Engineer: Which surface of the target does the binder cover? The target is pyridoxamine 5-phosphate oxidase from Microbacteriaceae, possibly one domain of it, and the binder is a nanobody.

Target: MNAAIRAASPDTSVLTGPDCWELLRGADLARLAVVTPDGADILPVNYVVDAETLVFRTAPGQKLRELTAEPRVALEVDGVMGSMRWSVVVRGVAHRLDRDDEIEASGVLALVPANPAPKHNFVRVEPGRVSGRRFPTQR

Starting nanobody: DVQLVESGGGLVQPGGSLRLSCAASESNSSKYIKAWYRQGPGEQRELVAVISSSGKGYYADSVKGRFTISRDNAKNMVYLLMSNLRPEDTAVYYCNRFDGEPWGQGTQVTVSS

A model of the two together, with the target as the first chain:
Amino acid sequence: MNAAIRAASPDTSVLTGPDCWELLRGADLARLAVVTPDGADILPVNYVVDAETLVFRTAPGQKLRELTAEPRVALEVDGVMGSMRWSVVVRGVAHRLDRDDEIEASGVLALVPANPAPKHNFVRVEPGRVSGRRFPTQR
Amino acid sequence: DVQLVESGGGLVQPGGSLRLSCAASESNSSKYIKAWYRQGPGEQRELVAVISSSGKGYYADSVKGRFTISRDNAKNMVYLLMSNLRPEDTAVYYCNRFDGEPWGQGTQVTVSS
């Protein structure tokens, strides 16, 4: 949805990179898109922003194995600000954080108290492409 | 194999306090994120508190404000100070590296009048 579509939807605007990251830092829920042997899958994840990366937790098992096998992912985050809706998509490469110093430095431990499960894995998404749009909330 | 030895459990009345200890014998223990977990009768094990290598604590909502996790890196010790104990805190308490295995024997805490 860009300049050509703007003629049909004149209030839509493209967000700058810095605007995207500011919106990402102000939110806490993403939709993670992954590629699995059975096709695409999408799931909600809580995340933190560390510099210009996103870090989230996942349970051990199949989901972590799928990310290891195909690390190219996308995350979508959206929200409402006044009369405007926004959406940011981060396309990037996921990798597991293995070292405790990486985990601590990322800030992701703040997500742990909300989930008392005994096992956690932490995944960082290194962005390759970040894009965002802002548009009116009404039809 | 990492050996973690929990101690300090016991029987206390509601409102009482206990301090649990966790002794770790692994090399570089001070570099690891550590955690306390608990498992009540018929329940799944749950995370209680986490401590970073630098000593910052994070707490489950059910214990926030009542429990304090701490560590002494020189002694390779991790502690859980439990205050204002309630019957629902009754459980076997385990110490481990964050997401670590295997589990030790744990230490029983029983809160009963």

Analyst: It covers a helical stretch of the target from D100 to A114, the following loop from P116 to H120, and F122 on a strand. The patch is acidic at one end, hydrophobic around L109 and V112, and positively charged at K119. Numbering runs sequentially along each chain, not by an antibody scheme. All the structures and binding outcomes here are predictions, with no affinity measurements behind them.

Engineer: What does the binder replacement K31R do?

Analyst: Predicted affinity is lower. K31, in CDR1, only grazes the target's D100, and with arginine the complex cannot be modelled reliably. The charge is unchanged, and so faint a contact does not explain the loss. The starting sequence remains the working design.

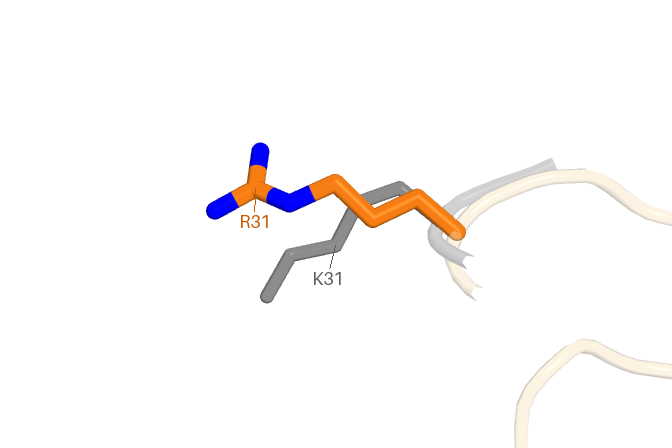
K31R is shown with the old side chain gray and the new one orange; target residues would be blue, but none is close enough to draw. Throughout, dashed lines are the polar contacts of just the one model drawn; the text counts only contacts that most of the models share.

Engineer: What about E101D, in CDR3?

Analyst: It is predicted to be harmless, with no real gain. The binder's E101 forms a salt bridge with the target's K119, and the shorter aspartate does too. The pairing seems to tolerate either length of acidic side chain. The working design keeps E101.

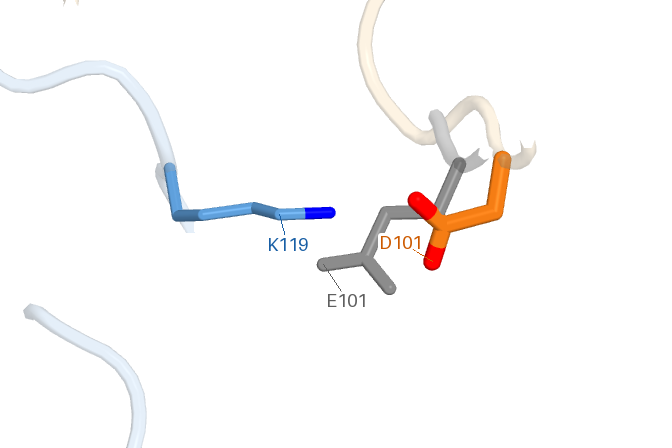
E101D is shown with the target's K119.

Engineer: How does the mutant with Y32H and G100Y fare?

Analyst: The modelled interaction gets stronger, and this becomes the working design. In CDR1, residue 32 brushes the target's D100 as either tyrosine or histidine. In CDR3, the binder's residue 100 has no lasting target contact before or after. Elsewhere, the binder's L47 gains contact with the target's H120, while the binder's F98 loses the target's V112. The benefit may be indirect, and neither replacement can be credited alone.

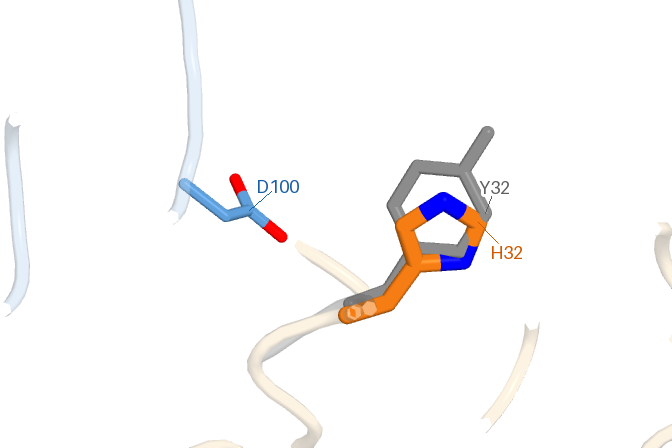
Y32H is shown with the target's D100.

Engineer: And D99N?

Analyst: That is expected to enhance affinity, so it is carried forward. In the working design, D99 of CDR3 forms a salt bridge with the target's R96. Asparagine gives that up, rests against the target's H120 and hydrogen-bonds to its backbone. The binder's R97 also gains a salt bridge with the target's D100, though the binder's V50 loses contact with the target's V112. A neutral amide, which can both donate and accept hydrogen bonds, may suit this loop better than a carboxylate.

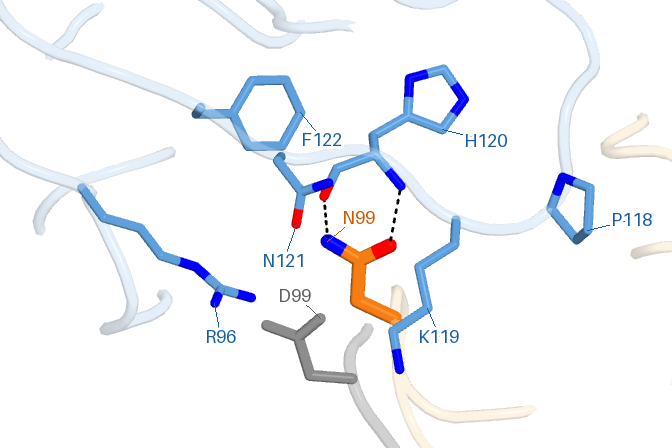
D99N is shown with the target's R96, P118, K119, H120, N121 and F122.

Engineer: What happens with I33E and S53G together?

Analyst: Predicted affinity is much lower, and the pair is dropped. I33, in CDR1, lies against the target's D100, I103, E104 and L109, with a backbone hydrogen bond to D100. S53, in CDR2, hydrogen-bonds to the target's E104 through both backbone and side chain. The mutant has no dependable placement on the target. Glutamate would bring negative charge beside acidic residues, and glycine removes a hydroxyl, so either could be responsible.

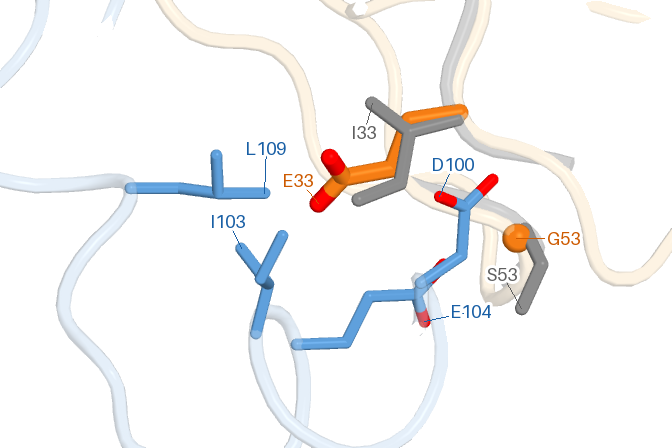
I33E and S53G are laid onto the earlier design's pose, with the target's D100, I103, E104 and L109.

Engineer: How does F98Q compare with the working design?

Analyst: It is predicted to be very harmful, so F98 stays. This CDR3 ring sits against the target's L109, V112, H120 and F122, of which glutamine keeps only F122. The binder shifts, losing its hydrogen bonds from L47 to the target's P116 and from N99 to H120, along with R97's salt bridge to D100. A flexible polar side chain probably cannot fill this largely hydrophobic site, whose filling may hold the surrounding contacts in register.

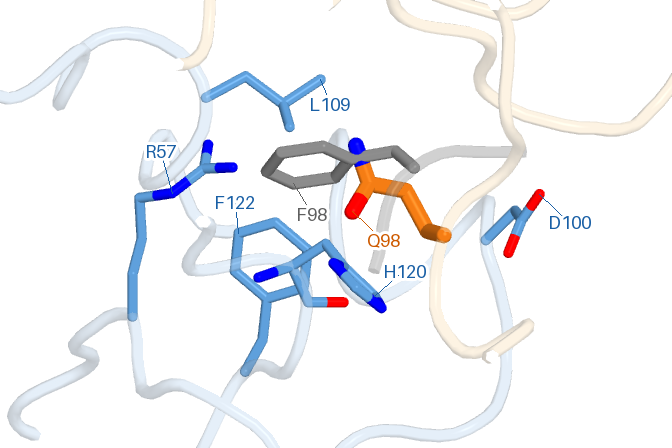
F98Q is shown with the old binder laid onto the new pose, beside the target's R57, D100, L109, H120 and F122.

Engineer: What comes of Y59L, in CDR2?

Analyst: Predicted affinity is higher, and L59 joins the working design. Tyrosine and leucine both just skim the target's P113. What changes is a new backbone-to-backbone hydrogen bond between the binder's framework residue D61 and P113. The smaller side chain may let this stretch of the binder settle closer.

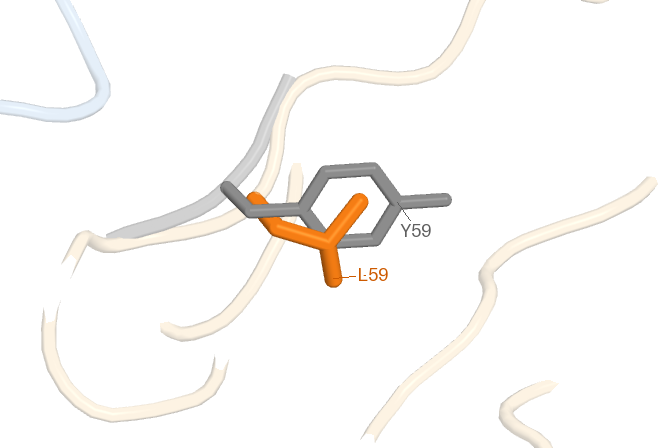
Y59L is shown with no target residue near enough to draw.

Engineer: Suppose V50K is combined with E101Y?

Analyst: The modelled interaction gets far weaker, and neither is kept. V50, in CDR2, touches the target's L109, while the binder's E101 lies along the target's K119 and pairs with its charge. How the mutant would sit is uncertain. Lysine would put a charge against a hydrophobic residue, and tyrosine cannot form the salt bridge, but their effects cannot be separated here.

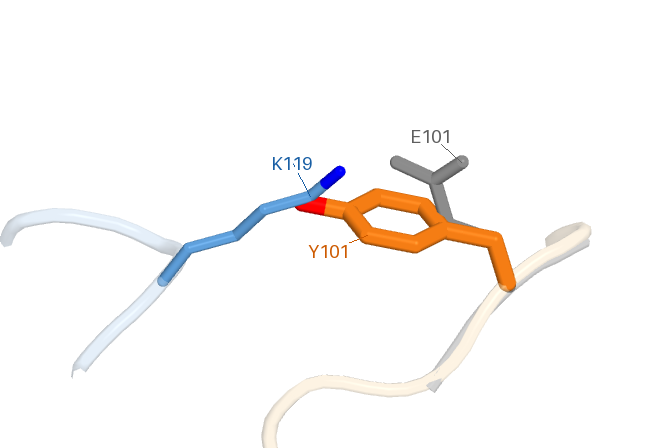
E101Y is laid onto the earlier design's pose, with the target's K119.

Engineer: What is the prediction for S53Y?

Analyst: It is expected to reduce affinity sharply, so serine stays. Tyrosine keeps the backbone hydrogen bond to the target's E104 and leans on the target's D101 and E104, but serine's side-chain hydrogen bond is gone. The binder's I33 also loses contact with E104. A small hydroxyl near the backbone seems to serve this carboxylate better than a bulky ring.

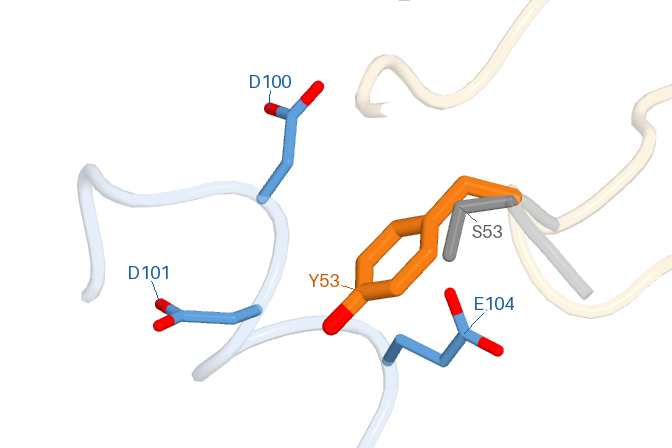
S53Y is shown with the target's D100, D101 and E104.

Engineer: What does I33V do?

Analyst: Predicted affinity falls a long way, and it is not adopted. Valine is only one carbon smaller than isoleucine, yet the binder no longer has a trustworthy position on the target. That carbon may be needed to fill the space among the target's D100, I103, E104 and L109, though an uncertain model cannot confirm it.

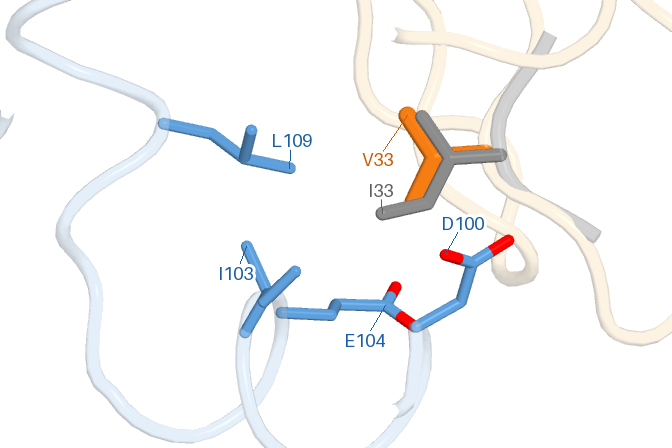
I33V is shown with the target's D100, I103, E104 and L109.

Engineer: And I33V with L59Y?

Analyst: This mutant is also predicted to be very harmful, leaving the working design unchanged. Here V33 keeps the backbone hydrogen bond and touches the target's D100, E104 and L109, but misses I103, consistent with being too short. The binder's V50 loses L109 as well. Restored Y59 still only skims the target's P113, and D61's hydrogen bond to it disappears, mirroring what Y59L gains. Both replacements may contribute.

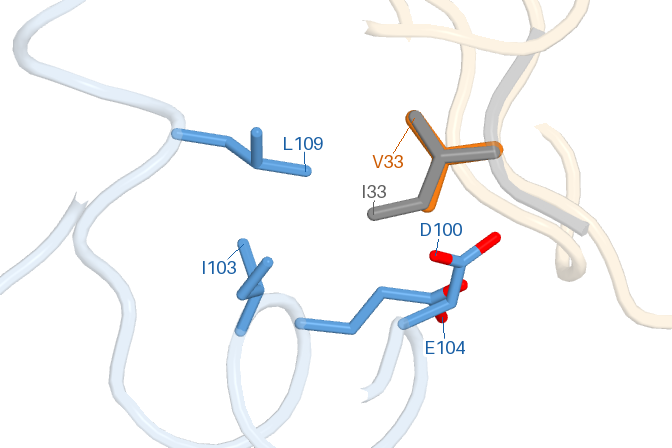
I33V from the double mutant is shown with the target's D100, I103, E104 and L109.

Engineer: How about I33Y?

Analyst: The modelled interaction becomes much weaker, so I33 stays. No reliable arrangement replaces isoleucine's fit against the target's helical stretch. Tyrosine may be too large and rigid for the space, which, taken with valine, suggests a narrow size range.

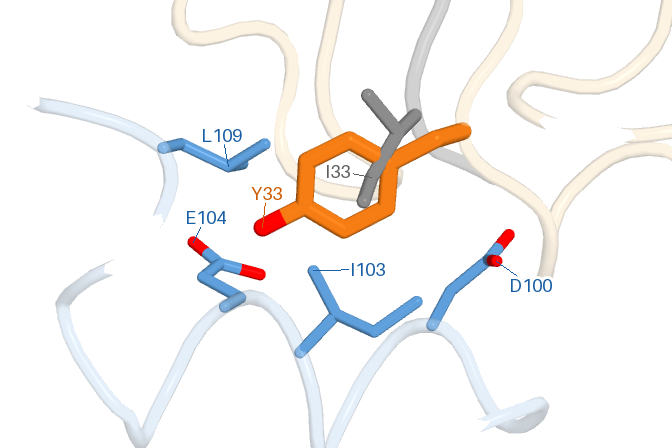
I33Y is shown with the target's D100, I103, E104 and L109.

Engineer: What follows from R97K, in CDR3?

Analyst: Predicted affinity is about the same, and the working design retains arginine. R97 forms a salt bridge with the target's D100, whereas lysine finds no consistent partner on the target. That bridge apparently adds little, perhaps because water competes for the charges.

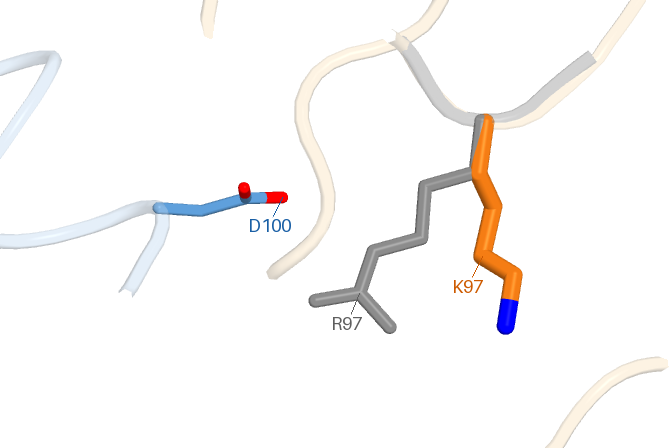
R97K is shown with the target's D100.

Engineer: Where does I33L leave things?

Analyst: It is predicted to be harmless, without improving on the working design, which keeps I33. Leucine preserves the backbone hydrogen bond to the target's D100 and the contacts with D100, I103 and L109. It loses E104, and the binder's V50 loses L109, but the binder's S52 and S54 gain hydrogen bonds to E104, which may compensate. Leucine has isoleucine's volume and, unlike valine, reaches I103, supporting the idea that size matters here.

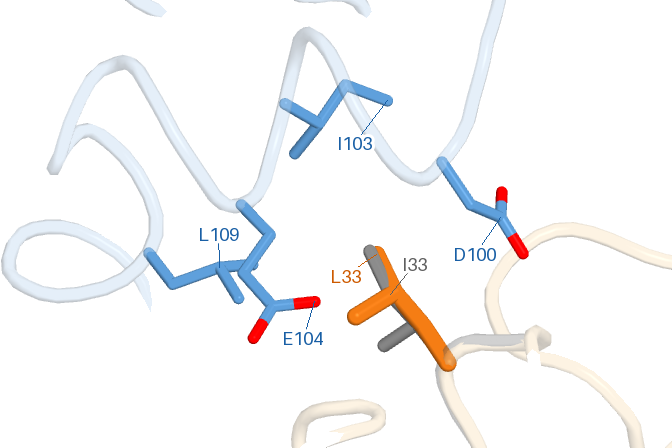
I33L is shown with the target's D100, I103, E104 and L109.

Engineer: And I33L together with Y58W?

Analyst: A large reduction in affinity is expected, and the pair is set aside. L33 makes the same contacts as it does alone. In CDR2, Y58 lies against the target's L109, A110 and P113, and tryptophan loses A110. The binder's S53 loses its hydrogen bonds to the target's E104, although S52 gains one, and V50 again loses L109. Since I33L alone is neutral, Y58W is the likely cause, at least alongside leucine. Its larger ring may displace CDR2.

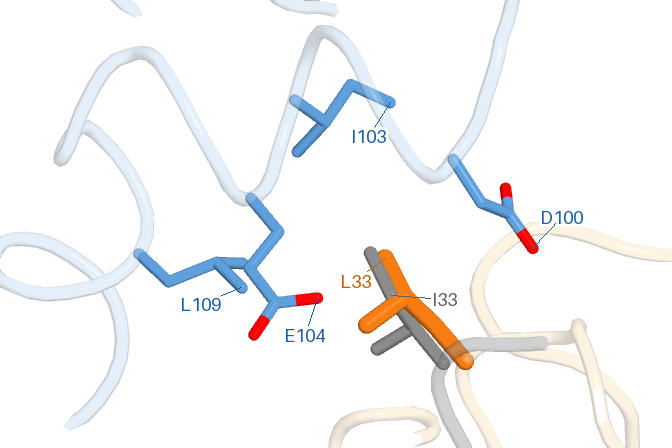
I33L from the double mutant is shown with the target's D100, I103, E104 and L109.

Engineer: Which design is best overall?

Analyst: The one carrying Y32H, Y59L, D99N and G100Y. Its predicted affinity is much higher than the starting design's, and its interface is modelled with confidence.

Final nanobody: DVQLVESGGGLVQPGGSLRLSCAASESNSSKHIKAWYRQGPGEQRELVAVISSSGKGYLADSVKGRFTISRDNAKNMVYLLMSNLRPEDTAVYYCNRFNYEPWGQGTQVTVSS

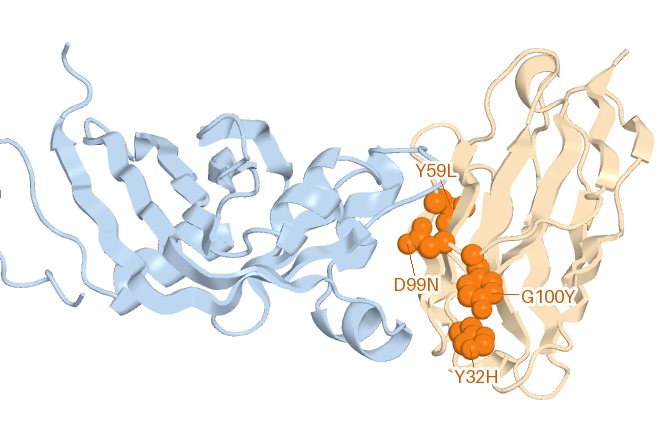
The final complex has the target in pale blue, the binder in pale orange and the side chains that differ from the start as orange spheres.

Engineer: So what does this target want from a binder?

Analyst: The predictions favor a hydrophobic center around the target's L109. That means isoleucine or leucine at binder position 33, long enough to reach the target's I103, and phenylalanine at 98 against L109, H120 and F122, with V50 and Y58 alongside. The binder's Y37 and L47 cover the target's proline-rich loop.

Around that center, they favor a small hydroxyl at binder position 53 for the target's E104, asparagine at 99 for the H120 backbone, and either acidic residue at 101 for K119. Leucine at 59 and the H32 and Y100 pair appear to help indirectly, while 97 accepts arginine or lysine.

They disfavor valine or tyrosine at 33, glutamine at 98, a bulky ring at 53, arginine at 31 and probably tryptophan at 58. Charges at 33 or 50 also look risky, although those appear only in double mutants.